Researcher: Which surface does this nanobody cover? The target is a fasciclin domain-containing protein from Robiginitalea.

The target sequence: MRTLIASLAVVLGLMCAPRVQAQLQVHGADSEKGMVGNGAWELALKAADLSDILANSGPFTVFAPTERALEDYLESRAAVLLDPDNKQKLRSLVSYHMVAGRITASQILRQLCRGNGVARFTTVQGEELLATIEGTDIVLTDCSGNRARILQADGLGDNVVYHEIDSVIQPLPNP

The starting nanobody: EVQLVESGGGVVQPGGSLRLSCVASRITVSNYYMAWYRQTPGNQRDWLATIFTSGKAAYADSVKGRFTVSRDNAKNTVYLQMNSLRPEDTALYYCRDTFDNYWGQGTLVTVSS

Modeller: It covers a mostly helical surface, where leucines and alanines form a hydrophobic patch beside a run of acidic residues and a loop. All the structures and effects we discuss come from computation, with no experimental measurement. Residues are numbered sequentially along each chain, without an antibody numbering scheme.

Researcher: Each round is compared with the best design so far, which I'll call the reference. What does Asn101Asp do in the binder's CDR3?

Modeller: Asn101 has no lasting contact with the target. The mutation is predicted to boost binding and enters the reference. Asp101 only grazes target Pro84, which hardly explains the gain. Its negative charge may suit the nearby target Lys87, though no salt bridge appears.

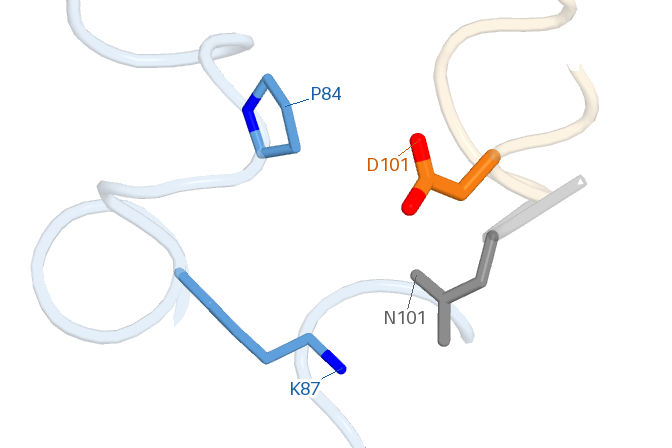
Asn101Asp near target Pro84 and Lys87, with the old side chain gray, the new one orange and target residues blue. In every panel, a dashed line is a polar contact in that particular model; only those that persist from model to model count as bonds in the text.

Researcher: What about Thr28Ile in CDR1?

Modeller: Thr28 does not engage the target. Predicted affinity is essentially unchanged, so the reference keeps threonine. Isoleucine finds no steady partner either, and its extra hydrophobic surface presumably has nothing to bury against.

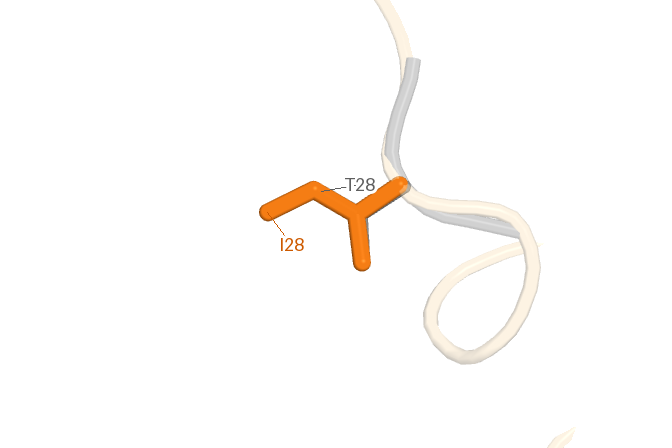
Thr28Ile, with no target residue near enough to be drawn.

Researcher: How does Arg96Trp fare in CDR3?

Modeller: Arg96 hydrogen-bonds to the backbone of target Leu82 and rests against target Pro84. The mutation is a predicted loss and is dropped. Tryptophan still lies against the proline, but the hydrogen bond goes, as does a salt bridge from binder Asp100 to target Lys46. The rigid ring probably cannot place a donor where the flexible arginine does.

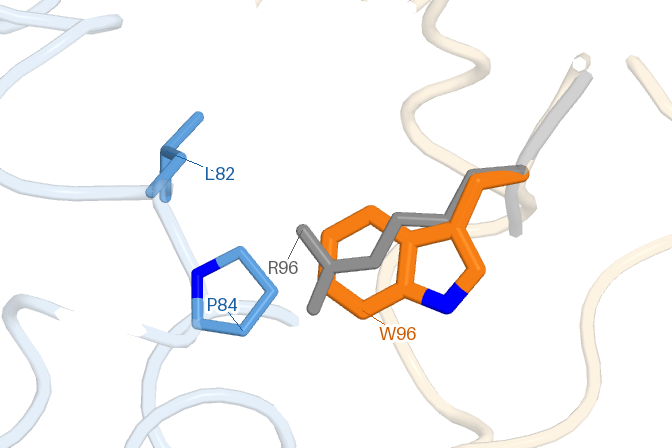
Arg96Trp beside target Leu82 and Pro84, with the old binder superimposed on the new pose.

Researcher: And Thr53Ser in CDR2?

Modeller: Thr53 forms hydrogen bonds with target Glu67 and Glu71. The variant scores about level with the reference and is not adopted. Serine retains a hydroxyl and the bond to Glu67 but gives up the one to Glu71, suggesting that this particular bond and threonine's methyl group add little.

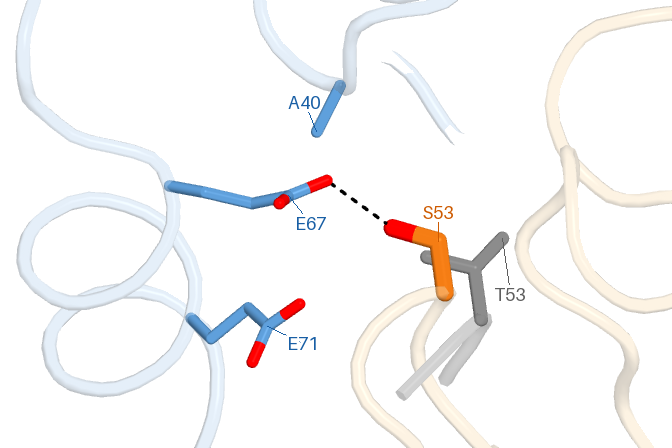
Thr53Ser with target Ala40, Glu67 and Glu71.

Researcher: Back at binder position 101, what happens with Asp101Val?

Modeller: Asp101 just brushes target Pro84. Predicted affinity is much lower with valine, so aspartate stays. Val101 grazes target Lys87, while binder Tyr33 and Tyr37 gain contact with target Glu71 and Pro84, respectively. However, binder Arg96 loses its bond to the target backbone, and binder Asp100 its salt bridge to target Lys46. A branched, nonpolar residue here may reshape CDR3 at its neighbours' expense.

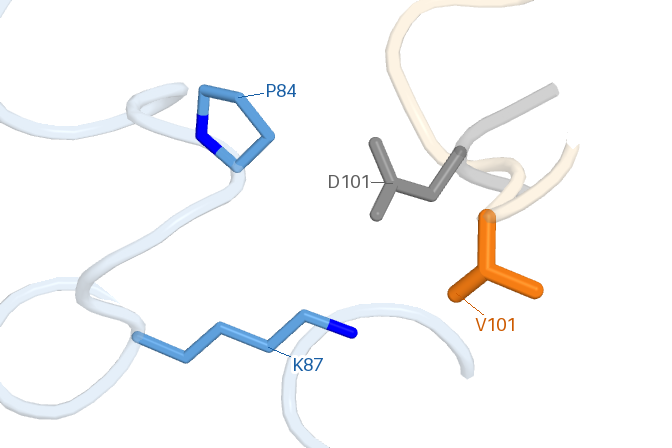
Asp101Val near target Pro84 and Lys87.

Researcher: What does Thr53Asn do?

Modeller: It replaces the threonine that bonds to target Glu67 and Glu71. This mutation is predicted to stabilize the complex, and it joins Asn101Asp in the reference. Asn53 both hydrogen-bonds to Glu67 and lies against it, while its backbone bonds to Glu71. Elsewhere, binder Tyr37 meets target Pro84, and binder Asp100 loses its salt bridge to target Lys46. The longer amide plausibly fits these glutamates better than the hydroxyl of threonine or serine.

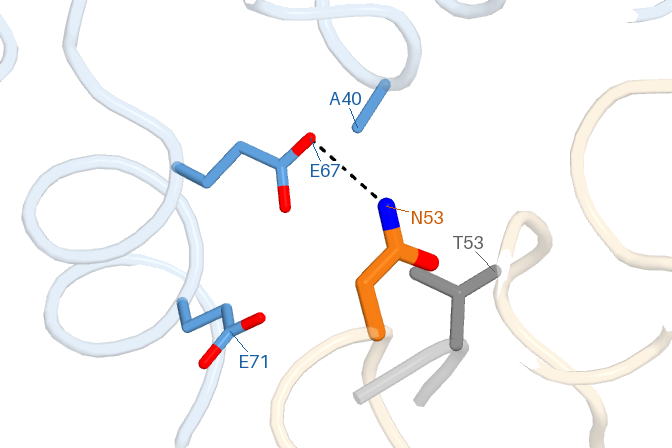
Thr53Asn with target Ala40, Glu67 and Glu71.

Researcher: How about Tyr33Leu in CDR1?

Modeller: Tyr33 nestles against target Ala40, Leu70 and Leu74. Leucine is predicted to diminish binding sharply and is not kept. It touches target Leu43 instead, abandoning the tyrosine's partners. Being hydrophobic is apparently insufficient here, and the reach and flat face of the ring probably matter.

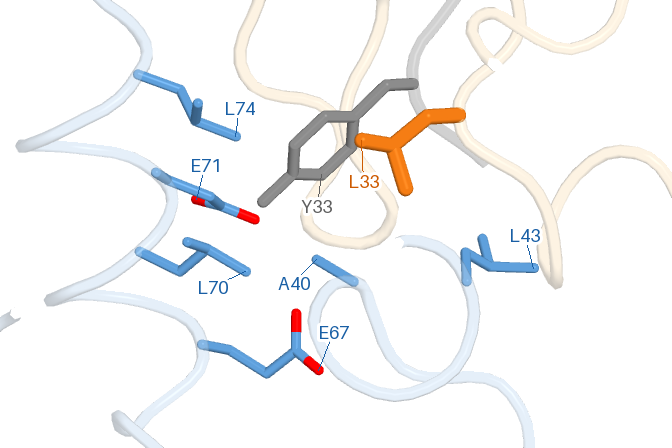
Tyr33Leu among target Ala40, Leu43, Glu67, Leu70, Glu71 and Leu74.

Researcher: What comes of Asp100Leu in CDR3?

Modeller: In the current reference, Asp100 only skims target Leu43. The mutation is a predicted gain and is carried forward with Thr53Asn/Asn101Asp. Leu100 lightly touches target Leu43 and Lys46. With the salt bridge already gone, leucine may spare the cost of holding an unpaired charge beside a hydrophobic patch, although such faint contacts make that explanation tentative.

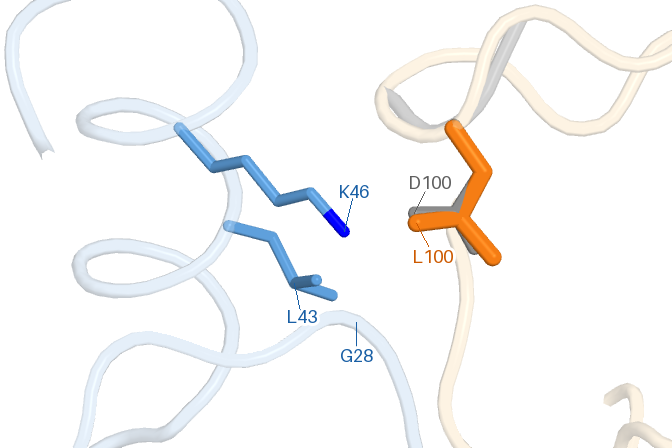
Asp100Leu near target Gly28, Leu43 and Lys46.

Researcher: And Tyr32Asn in CDR1?

Modeller: Tyr32 leans on target Leu43. Predicted binding is about the same, and the reference retains tyrosine. Asn32 scarcely reaches Leu43, but binder Leu100 now settles against that residue, which may compensate for the missing ring.

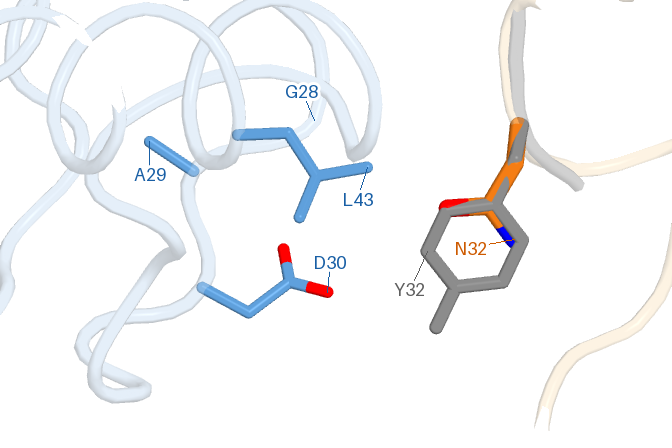
Tyr32Asn with target Gly28, Ala29, Asp30 and Leu43.

Researcher: What is the effect of Lys56Arg in CDR2?

Modeller: Lys56 forms salt bridges with target Asp72 and Glu75. This round leaves predicted affinity roughly where it is, so lysine remains. Arginine keeps those bridges and adds one to target Glu71, but it also approaches the positive charge of target Arg68. The added attraction and repulsion may cancel.

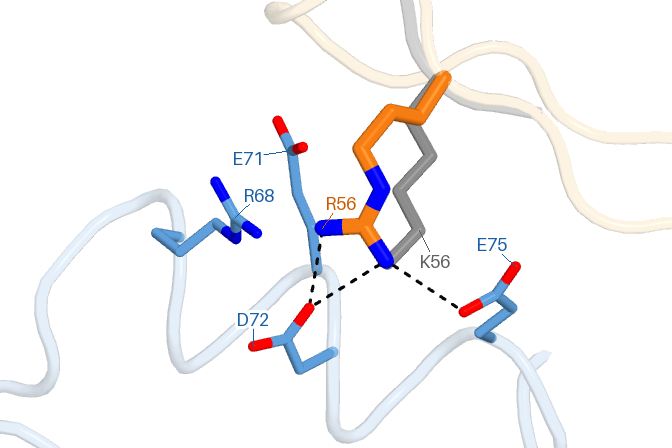
Lys56Arg among target Arg68, Glu71, Asp72 and Glu75.

Researcher: How does Leu100Ile compare with the reference?

Modeller: Binder Leu100 has only glancing contact with target Leu43 and Lys46. The variant scores far below the reference and is set aside. Ile100 holds no steady contact, and the interface shifts. Binder Arg96 lets go of target Leu82 and Pro84, and binder Asn53 loses its backbone bond to target Glu71. New hydrogen bonds link binder Tyr33 to target Glu67 and binder Tyr37 to the Leu82 backbone, and binder Phe99 reaches target Leu90, evidently without making up the difference. Isoleucine branches closer to the backbone than leucine, which may alter the shape of CDR3.

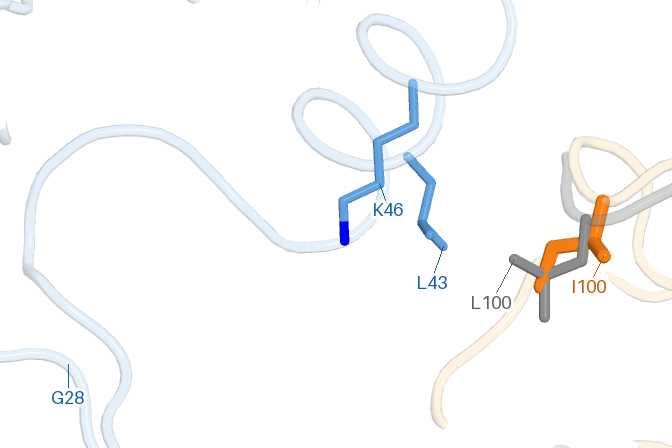
Leu100Ile near target Gly28, Leu43 and Lys46.

Researcher: And Leu100Thr?

Modeller: The starting point is again leucine's light touch on target Leu43 and Lys46. Threonine brings a large predicted loss, so leucine stays. Thr100 has no stable partner on the target. Binder Tyr37 gains a bond to the backbone of target Leu82, but binder Phe52 parts from target Glu75, and binder Asn53 again loses its backbone bond to target Glu71. Threonine and isoleucine differ in polarity yet both branch at the beta carbon, which points to shape as the likely problem.

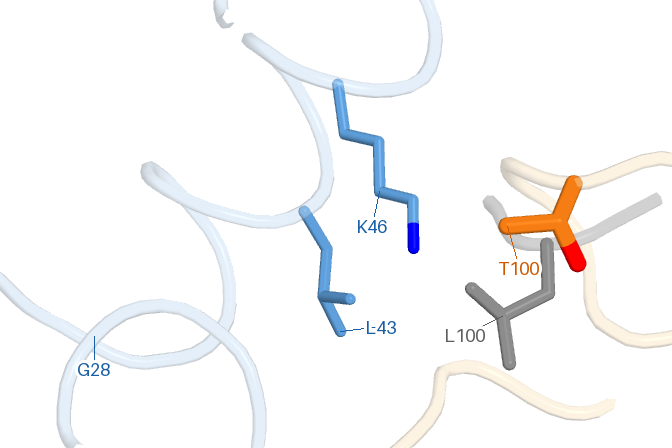
Leu100Thr near target Gly28, Leu43 and Lys46.

Researcher: What happens next door in CDR3 with Phe99Val?

Modeller: Phe99 sits among target Leu43, Ala44, Ala47 and Leu82. Valine is predicted to destabilize the complex severely, and the reference stands. Val99 contacts only target Leu43 and Lys46. Binder Tyr33 trades target Ala40 for Leu43, and binder Asn53 loses its bonds to target Glu67 and Glu71. Valine is probably too short to fill the space over the small alanines, and the binder seems to shift in response.

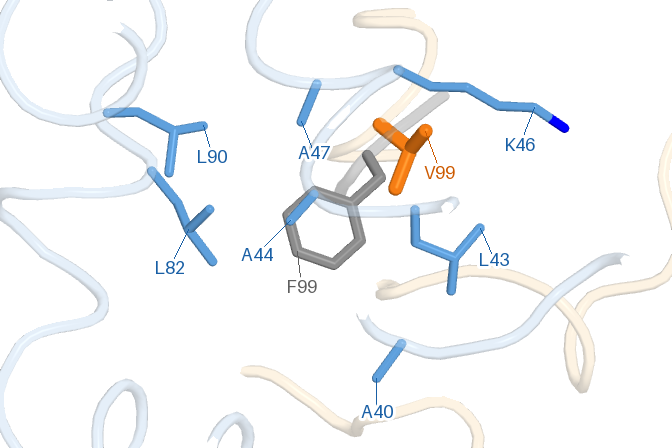
Phe99Val among target Ala40, Leu43, Ala44, Lys46, Ala47, Leu82 and Leu90.

Researcher: What does Tyr32Trp do in CDR1?

Modeller: Tyr32 rests on target Leu43. Predicted affinity is far lower with tryptophan, which is discarded. Trp32 makes no lasting target contact, and binder Phe99 loses touch with target Ala47. Since the smaller asparagine is tolerated, excess bulk is a likelier cause than the loss of tyrosine's contact.

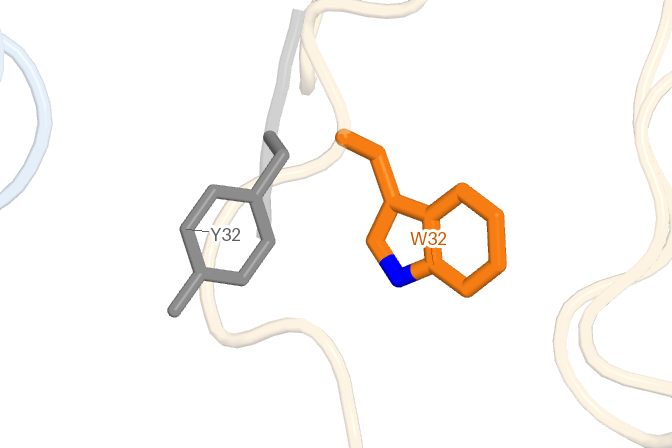
Tyr32Trp, with the old binder superimposed on the new pose and no target residue near enough to be drawn.

Researcher: How about Ala58Lys in CDR2?

Modeller: Ala58 lies against target Glu75. The mutation is predicted to diminish binding greatly and is not retained. Lysine might seem a natural partner for glutamate, but the modelled placement of this binder is too uncertain to assign contacts. One possibility is that a long side chain has no room here.

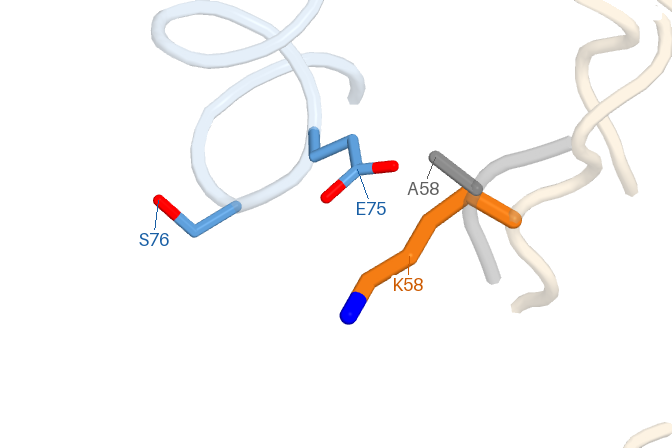
Ala58Lys near target Glu75 and Ser76.

Researcher: And Ala58Tyr?

Modeller: This replaces the same methyl group against target Glu75. The variant scores far below the reference, so alanine stays. Again no reliable bound arrangement emerges, leaving no contacts to explain the result. That both a flexible, charged residue and an aromatic one fare badly suggests a size limit.

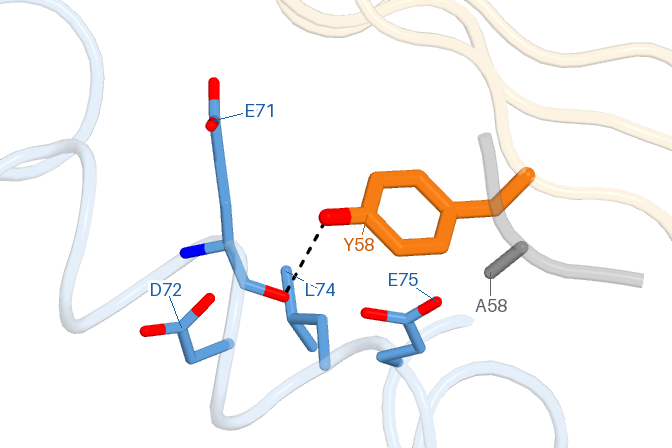
Ala58Tyr with target Glu71, Asp72, Leu74 and Glu75.

Researcher: Which design is best overall?

Modeller: The one carrying Thr53Asn/Asp100Leu/Asn101Asp. Its predicted affinity is much higher than that of the starting nanobody, and its interface is modelled with confidence.

Its sequence: EVQLVESGGGVVQPGGSLRLSCVASRITVSNYYMAWYRQTPGNQRDWLATIFNSGKAAYADSVKGRFTVSRDNAKNTVYLQMNSLRPEDTALYYCRDTFLDYWGQGTLVTVSS

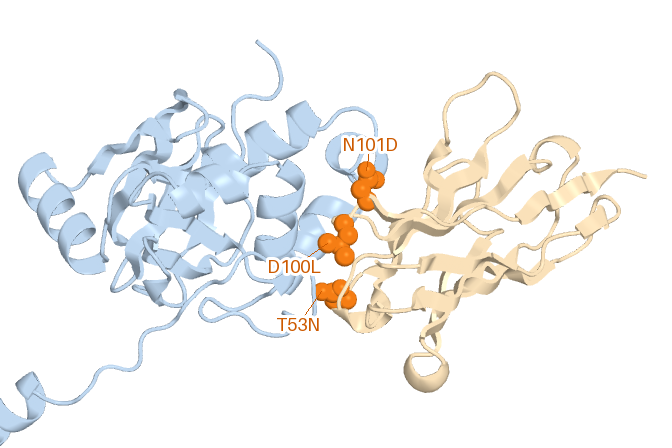
The whole final complex, with the target pale blue, the binder pale orange and the side chains of Thr53Asn/Asp100Leu/Asn101Asp as orange spheres.

Researcher: So what does this target want from a binder?

Modeller: On the hydrophobic patch, the predictions favor aromatic rings: binder Phe99 against target Leu43, Ala44, Ala47 and Leu82, and binder Tyr33 against target Ala40, Leu70 and Leu74. Along the acidic helix, they favor an amide at binder position 53 for target Glu67, and a small residue at binder position 58. Lysine and arginine serve about equally at binder position 56, facing target Asp72 and Glu75. In CDR3, they favor Arg96 for its bond to the target backbone, along with Leu100 and Asp101, which may act mainly through loop shape.

Other modelled contacts remain untested by mutation. Binder Phe52 and Ser54 engage the acidic helix, and binder Thr98 meets target Leu82. From the framework, Trp47 covers target Ala78 and Ala79, Tyr37 and Trp103 touch target Pro84, and Arg45 pairs with target Asp85.

Within the binder, the predictions argue against smaller aliphatic residues at 33 and 99, tryptophan at 32 or 96, large side chains at 58, and beta-branched ones at 100 or 101, even though those two positions hardly touch the target.